The binder covers a mostly helical surface of an ArnR1-like winged helix-turn-helix domain-containing protein, where a tyrosine and a methionine lie among polar and positively charged side chains. It is an antibody Fv, and numbering runs sequentially along each chain shown.

Target sequence: MTKNRSRTEITIMMLESARAGATKTRMMYKASLSHGQLIRYMKYLQQNDLLTSEKGTQVYRPTEKGLRLLSVLNDLSKMVHNSKNYHMLEP

Starting design: VH: EVKLQESGGGLVQPGGSMKLSCVASGFTFSENLMSWVRQSPEKGLEWVAEILAKSDGSATHYAESVKGKFIISRDDSKSRLYLQMNSLRAEDTGIYYCVLFDSEVGGMAYWGQGTSVTVSS VL: DIQLTQSPAFMAASPGEKVTITCSVSSSVDDIEIHWYQQKSETSPKPWIYGTSNLASGVPVRFSGSGSGTSYSLTISSMEAEDAATYYCQQRHGPKVTFGGGTKLEIK

In silico complex, binder last:
Amino acid sequence: MTKNRSRTEITIMMLESARAGATKTRMMYKASLSHGQLIRYMKYLQQNDLLTSEKGTQVYRPTEKGLRLLSVLNDLSKMVHNSKNYHMLEP
Amino acid sequence: EVKLQESGGGLVQPGGSMKLSCVASGFTFSENLMSWVRQSPEKGLEWVAEILAKSDGSATHYAESVKGKFIISRDDSKSRLYLQMNSLRAEDTGIYYCVLFDSEVGGMAYWGQGTSVTVSS
Amino acid sequence: DIQLTQSPAFMAASPGEKVTITCSVSSSVDDIEIHWYQQKSETSPKPWIYGTSNLASGVPVRFSGSGSGTSYSLTISSMEAEDAATYYCQQRHGPKVTFGGGTKLEIK
């Protein structure tokens, strides 16, 4: 994770980390984000109806639209040998 | 008012073990990420370990320098943070701070007074 | 692995002088945020500047933070005796937290 990641790479990492539900802190950890990145991407994903919060909780999940986008982005990544490496994930 | 108080430091022989404790008050302990940060004259401030909130499964993360030697844990019913330190070496000498992370600003907002750990023959 | 290098490691300034302390980032692949902490002798570090440029509560307005890319700074517009301290920069990307080596600032 030593290179600038694309918006697409960060989006994939955030949506993947939230697939089974995640707090802000968990998404920041799993996607290796700074706090500023977390806030900006949370805003971007929620404004585009890709991520939503569970009512009355601090837990976030991808929307149905977000899951479809994630599927498309993962398929595209498999078709092109990913030289930028959007991988990977820390617990 | 947030208060953090460390204890359990002291003198220990190389290879020995020691358990640090931090009692917390003034906030909902179980909902907050907690950290240990240490300080020595040679290295300055060095992040050691973190433990996430109960809702994040109290997941733990360690600096490479202490992975496999130190174990961070928490007791949410008593609002206490712990650091079990094993296989201690001279480079582990320093002041150990209990730290509360503030998720609103993304920083280490509250620090205890520290407890001193000396690893010496 | 992000490393933070502070410079100078030590400096002294006369009252009224402008002071600039630098924090250099070894390799930046994403937007970096630098937090600053002030530590006086025999006390714990205090949050001083967060998110590169936002003053923590109670911090005098003569302090400011700035920077982008690989170069960040803490500036004191006019040095005062109470500003003598050690300043540390810090960054976080997920579970990866690093501190700079510190800059010890003394009053002349």

Every binding verdict comes from a prediction of the interface, so structures and outcomes alike are computed, not measured. Each candidate is made from the best design so far, called the reference, and replaces it only if predicted to be better.

## Candidate 1

Problem: Is heavy-chain L33N with light-chain G94I an improvement over the reference?

Solution: No, it is a predicted step backward. In the reference, heavy-chain Leu33 rests against target Tyr29, and light-chain Gly94 forms a backbone-to-backbone hydrogen bond with target Leu33. The candidate cannot be placed reliably, and neither mutation can be blamed alone.

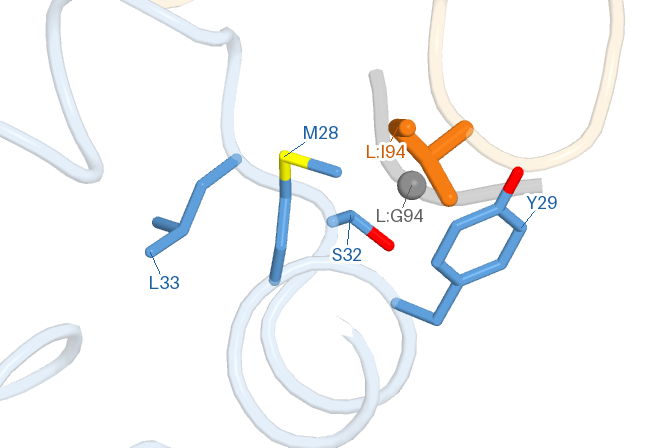
Light-chain G94I near target Tyr29 and Leu33, with the old side chain gray, the new one orange and target residues blue. The close-ups each come from a single predicted structure, whose polar contacts are dashed; the text follows the consensus of the predictions, so the two can differ.

## Candidate 2

Problem: I need a binder at least as good as the reference. Does light-chain R92S clear that bar?

Solution: No, it is predicted to fall short. The arginine contacts target Met28 and hydrogen-bonds to target Tyr29. Serine may be too short to fill that space, though its placement is uncertain.

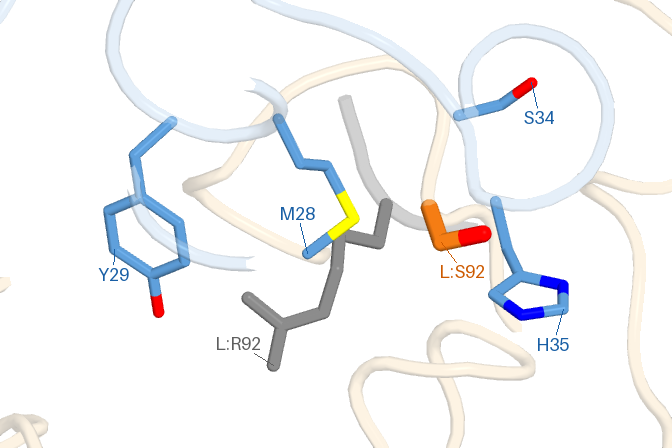
Light-chain R92S, superimposed on the reference pose, near target Met28 and Tyr29.

## Candidate 3

Problem: Indicate whether light-chain D31Y/G94S raises, lowers or preserves binding.

Solution: It lowers predicted binding, and no dependable pose emerges. Tyrosine cannot reproduce the aspartate's salt bridge to target Arg40, while serine may disturb the glycine's backbone bond to target Leu33.

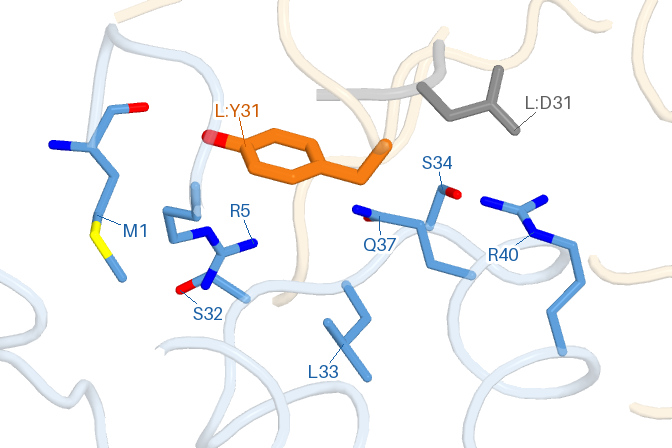
Light-chain D31Y, superimposed on the reference pose, near target Gln37 and Arg40.

## Candidate 4

Problem: Predict the effect of light-chain G94S alone on complex formation.

Solution: Complex formation is predicted to be disfavoured. The pose is uncertain, but glycine's small size and backbone freedom plausibly let CDR-L3 pair with target Leu33. That would fit the setbacks with both serine and isoleucine.

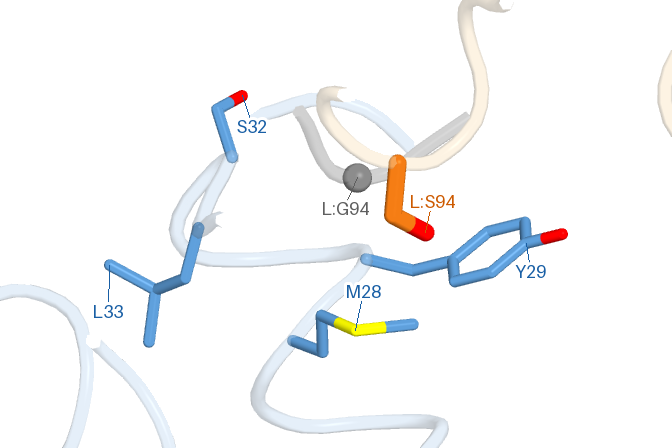
Light-chain G94S, superimposed on the reference pose, near target Ser32 and Leu33.

## Candidate 5

Problem: After heavy-chain L33Q/L52G and light-chain D31T, how well does the antibody bind?

Solution: Probably less well, according to the prediction, which settles on no clear pose. Both leucines touching target Tyr29 are gone, as is the charge that pairs with target Arg40. Any of these losses could matter.

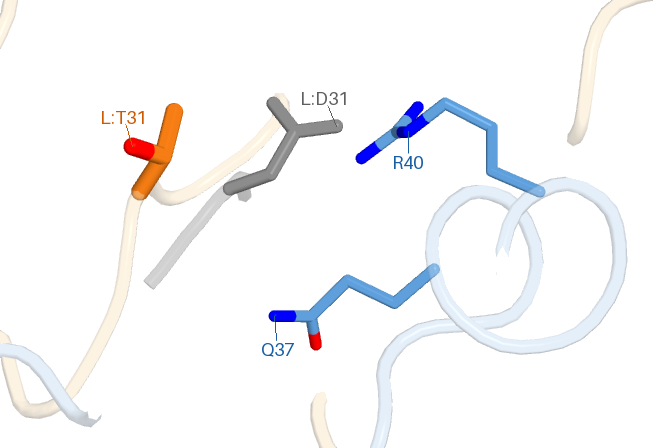
Light-chain D31T near target Gln37 and Arg40.

## Candidate 6

Problem: In your view, does heavy-chain V105I with light-chain D31V/R92E make the binder stick better?

Solution: No, predicted binding worsens. Heavy-chain Val105 only grazes target His35, whereas the light-chain mutations remove partners of target Arg40, Met28 and Tyr29. They are the likelier culprits, although no trustworthy pose confirms this.

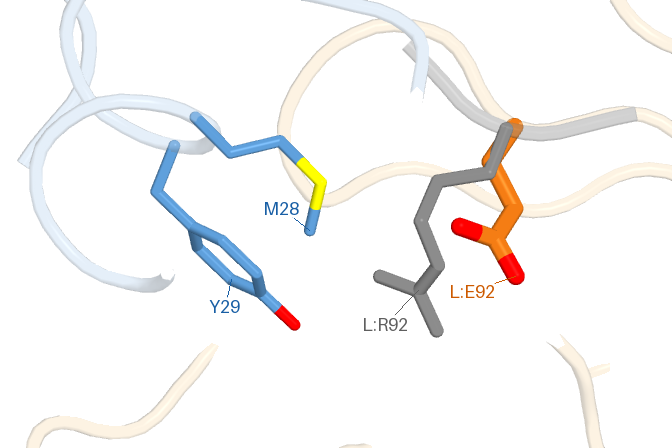
Light-chain R92E, superimposed on the reference pose, near target Met28 and Tyr29.

## Candidate 7

Problem: Is heavy-chain G106P with light-chain D30E/P95K an improvement over the reference?

Solution: No, it is predicted to be on par. The new CDR-H3 proline meets target His35, Gly36 and Ile39, and the lysine maintains contact with target Tyr29. However, the glutamate loses the aspartate's interactions with target Arg5. Gains and losses may cancel.

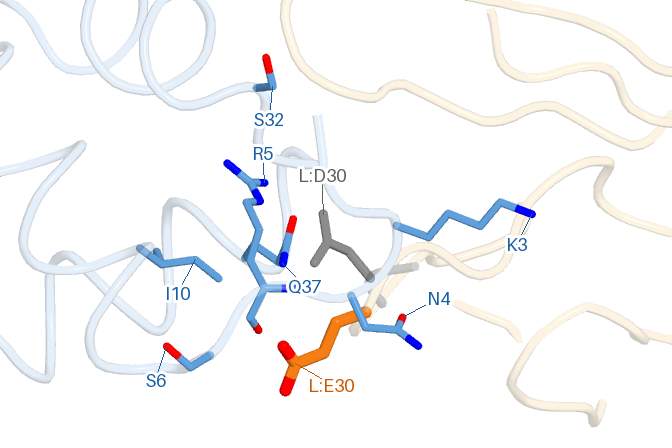
Light-chain D30E near target Asn4, Arg5 and Gln37.

## Candidate 8

Problem: Is light-chain H93Y at least as good as the reference?

Solution: Yes, it is predicted to match it. Either ring lies along target Ser32, Leu33 and Ser34. Light-chain Asp31 gains a backbone hydrogen bond to target Ser34, while light-chain Asp30 loses its salt bridge to target Arg5. The starting design remains the reference.

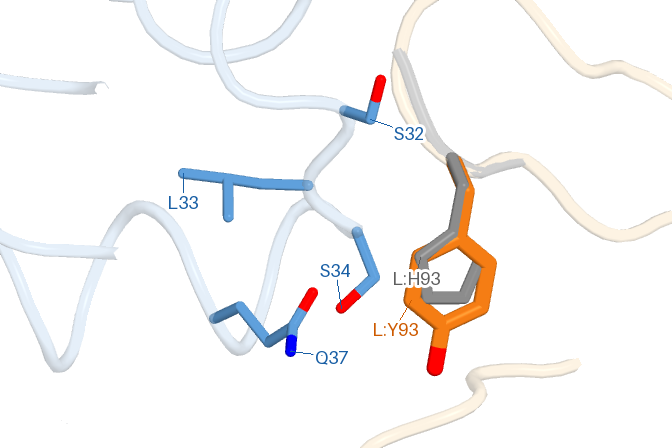
Light-chain H93Y near target Ser32, Leu33 and Ser34.

## Candidate 9

Problem: Indicate whether heavy-chain L52F with light-chain D30E/P95L raises, lowers or preserves binding.

Solution: It raises predicted binding, and all three mutations carry forward. In CDR-H2, phenylalanine reaches target Thr25 and Arg26 as well as Tyr29. Light-chain Leu95 maintains contact with that tyrosine, while the glutamate gives up target Arg5. Broader packing may outweigh this loss and the loss of hydrogen bonds to target Tyr29, but no mutation is tested alone.

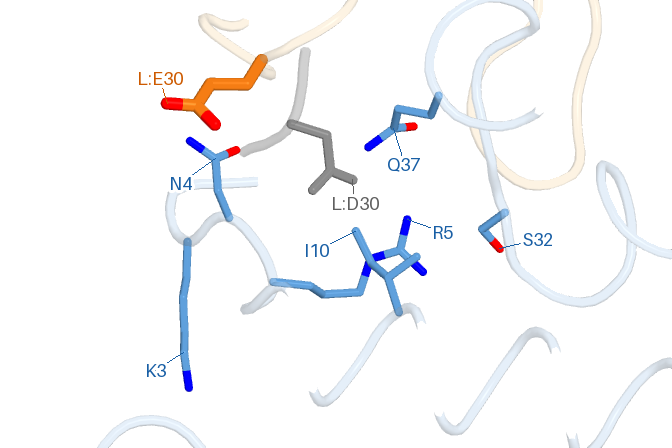
Light-chain D30E near target Lys3, Asn4 and Arg5.

## Candidate 10

Problem: Predict the effect of light-chain I32L on complex formation.

Solution: Complex formation is predicted to be favoured, and the mutation is kept. Neither side chain at this CDR-L1 position touches the target consistently. Elsewhere, heavy-chain Leu33 and Phe101 gain contact with target Tyr29 while heavy-chain His61 loses it. The effect is presumably indirect, since local contacts do not explain it.

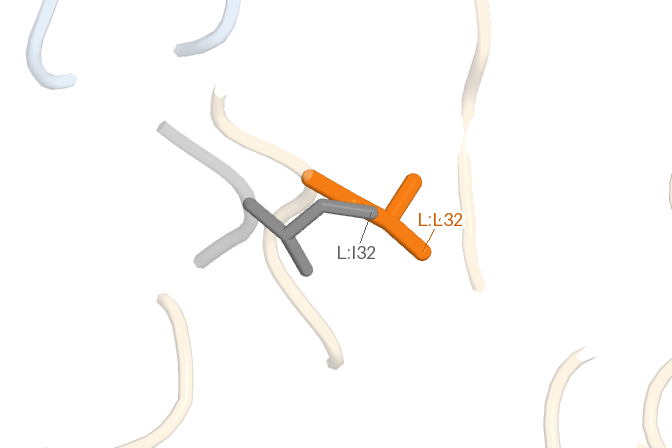
Light-chain I32L, with no target residue near enough to draw.

## Candidate 11

Problem: After heavy-chain S103A/E104D, how well does the antibody bind?

Solution: It is expected to bind less well. In CDR-H3, alanine touches target Lys24 and Thr25 but lacks the serine's backbone hydrogen bond to target His35. Aspartate preserves the glutamate's salt bridge to target Lys24, so suspicion falls on the alanine, without proof.

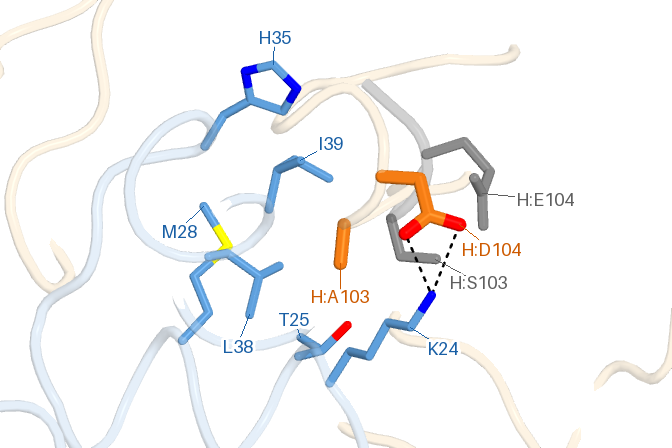
Heavy-chain S103A/E104D near target Lys24, Thr25 and His35.

## Candidate 12

Problem: Would you expect heavy-chain S103R to make the binder stick better?

Solution: No, predicted binding becomes far worse. The serine sits close enough to bond to target His35 through its backbone. Arginine yields no reliable pose, perhaps because it is bulky and brings positive charge near target Lys24.

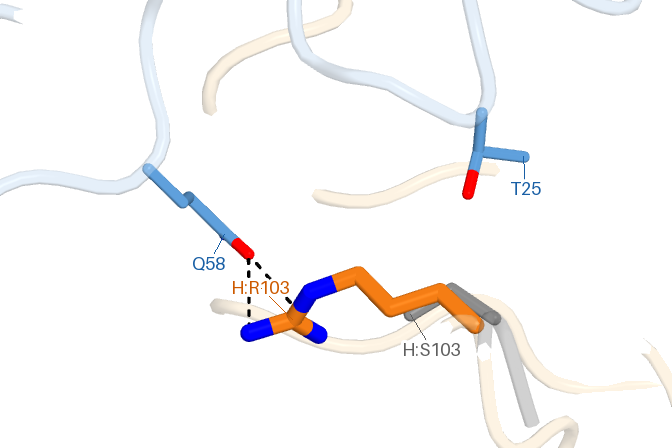
Heavy-chain S103R with target Thr25 and Gln58.

## Candidate 13

Problem: Is heavy-chain E104D with light-chain R92H/H93F an improvement over the reference?

Solution: Yes, a predicted improvement, and all three mutations are retained. Light-chain His93 has no lasting target contact in the reference, whereas phenylalanine covers target Ser32, Leu33 and Ser34. The aspartate still pairs with target Lys24. Light-chain His92 gives up the arginine's contact with target Tyr29, which heavy-chain His61 now engages. The phenylalanine plausibly helps, but its share is unknown.

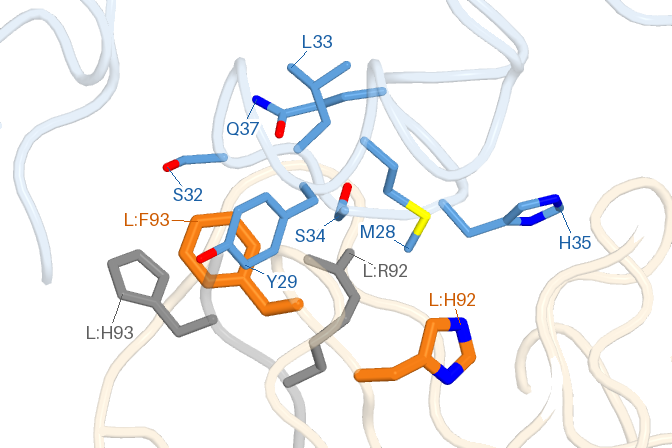
Light-chain R92H/H93F near target Met28, Tyr29 and Ser32 through His35.

## Candidate 14

Problem: I need to match the reference or better. Does heavy-chain G57R with light-chain E30D clear that bar?

Solution: Yes, it is predicted to surpass it, and both mutations carry forward. Heavy-chain position 57 makes no persistent target contact either way. The restored aspartate touches target Asn4, abandoning the glutamate's bonds to target Ser34, Gln37 and Arg40. Light-chain Asp31 and Glu33 gain hydrogen bonds to target Gln37 and Gly36 respectively. These trades do not clearly explain the gain.

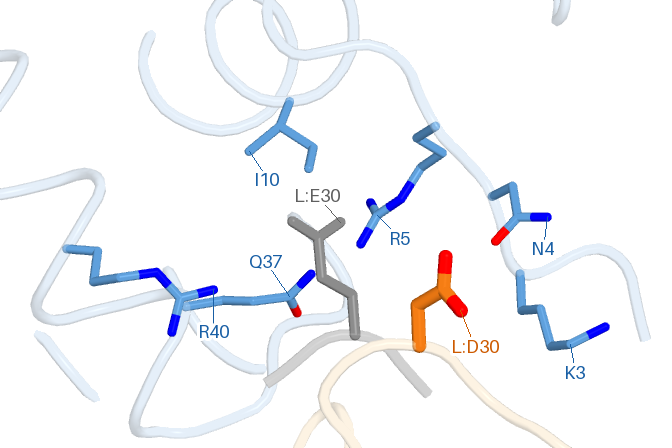
Light-chain E30D near target Asn4, Gln37 and Arg40.

## Candidate 15

Problem: Indicate whether heavy-chain L33S/D104N raises, lowers or preserves binding.

Solution: It lowers predicted binding sharply. Serine hardly reaches target Thr25, against which the leucine rests, and asparagine reduces the salt bridge with target Lys24 to a hydrogen bond. Lost packing, lost charge or both could be responsible.

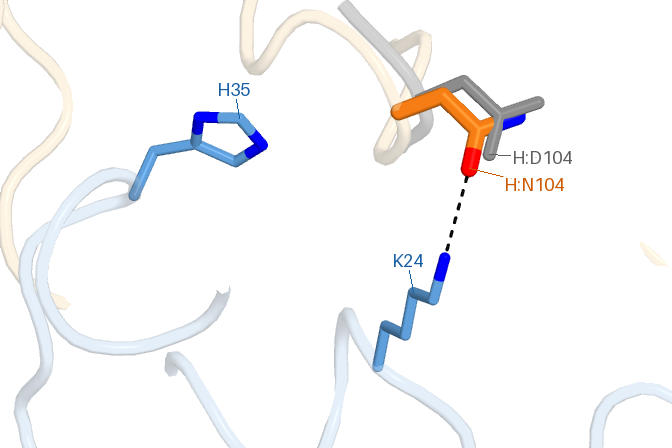
Heavy-chain D104N near target Lys24 and His35.

## Candidate 16

Problem: Predict the effect of light-chain F93M on complex formation.

Solution: Complex formation is predicted to be essentially unaffected, so phenylalanine stays. Methionine still covers target Leu33 and Ser34 and trades target Ser32 for Thr2. A sizeable nonpolar side chain seems sufficient here, even without a ring.

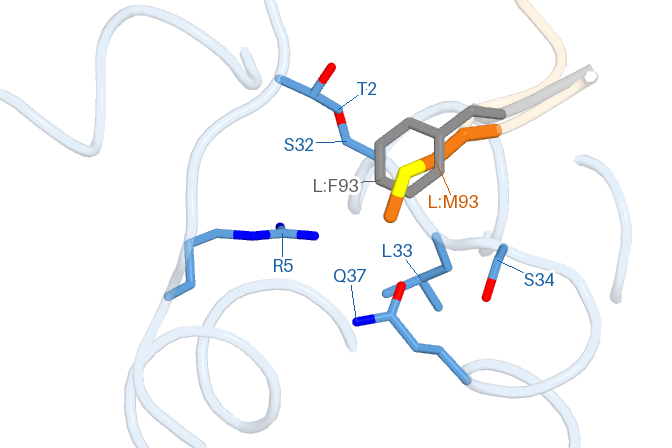
Light-chain F93M near target Thr2, Ser32, Leu33 and Ser34.

## Candidate 17

Problem: After heavy-chain S103A and light-chain D30E, how well does the antibody bind?

Solution: Probably less well, by the prediction. Alanine keeps the backbone bond to target His35 but loses contact with target Lys24, and glutamate only brushes target Asn4. Both S103A candidates fare worse, yet their contacts differ and each carries another mutation, so the cause stays open.

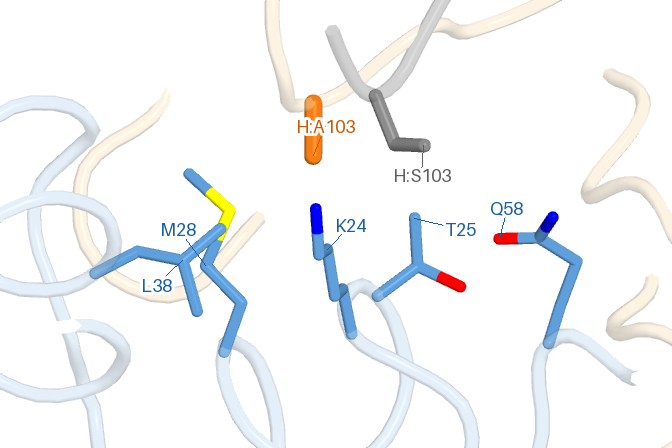
Heavy-chain S103A near target Lys24, Thr25 and Met28.

## Candidate 18

Problem: In your view, does heavy-chain L33Y with light-chain F93S make the binder stick better?

Solution: No, predicted binding is far worse, and the pose is unresolved. Tyrosine may crowd the leucine's place beside target Thr25, and serine is probably too small to cover target Ser32 through Ser34. Their effects cannot be separated.

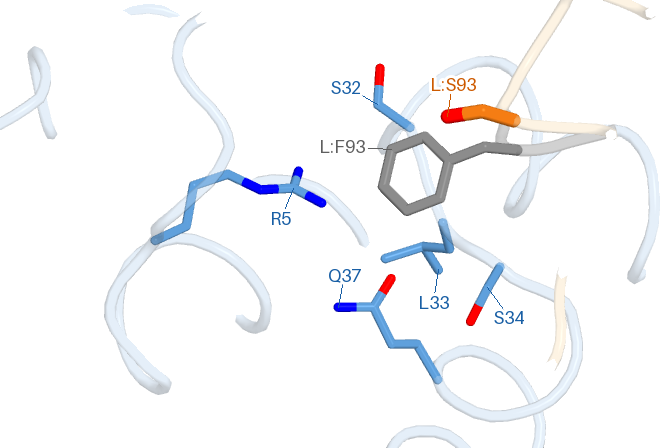
Light-chain F93S, superimposed on the reference pose, near target Ser32, Leu33 and Ser34.

## What the target wants

The best design is candidate 14, predicted to bind far better than the start. It carries heavy-chain L52F/G57R/E104D and light-chain I32L/R92H/H93F/P95L, and its interface is modelled with confidence.

Final design: VH: EVKLQESGGGLVQPGGSMKLSCVASGFTFSENLMSWVRQSPEKGLEWVAEIFAKSDRSATHYAESVKGKFIISRDDSKSRLYLQMNSLRAEDTGIYYCVLFDSDVGGMAYWGQGTSVTVSS VL: DIQLTQSPAFMAASPGEKVTITCSVSSSVDDLEIHWYQQKSETSPKPWIYGTSNLASGVPVRFSGSGSGTSYSLTISSMEAEDAATYYCQQHFGLKVTFGGGTKLEIK

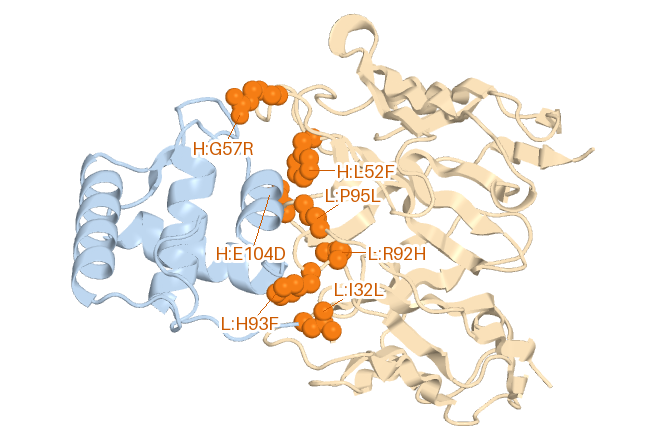
The final complex, with the target pale blue, the binder pale orange and side chains that differ from the start as orange spheres.

The predictions favour a nonpolar cover over target Thr25, Met28 and Tyr29, supplied by heavy-chain Leu33, Phe52 and Phe101 and light-chain Leu95. Along target Ser32 through Ser34, they favour phenylalanine or methionine at light-chain position 93, followed by Gly94 for backbone pairing. Away from direct contact, leucine is preferred to isoleucine at light-chain position 32.

Around this core, the favoured design sets acids against the target's positive charges: heavy-chain Asp104 with target Lys24, and light-chain Asp31 with target Arg40. Heavy-chain Asp56 and Ser103 hydrogen-bond to target Thr23 and His35 respectively.

Single mutations argue against serine at light-chain positions 92 and 94, and especially against arginine at heavy-chain position 103. Less certainly, because those mutations come in groups, the predictions also discourage replacing heavy-chain Leu33, trimming heavy-chain Ser103 to alanine or neutralising either salt-bridging aspartate.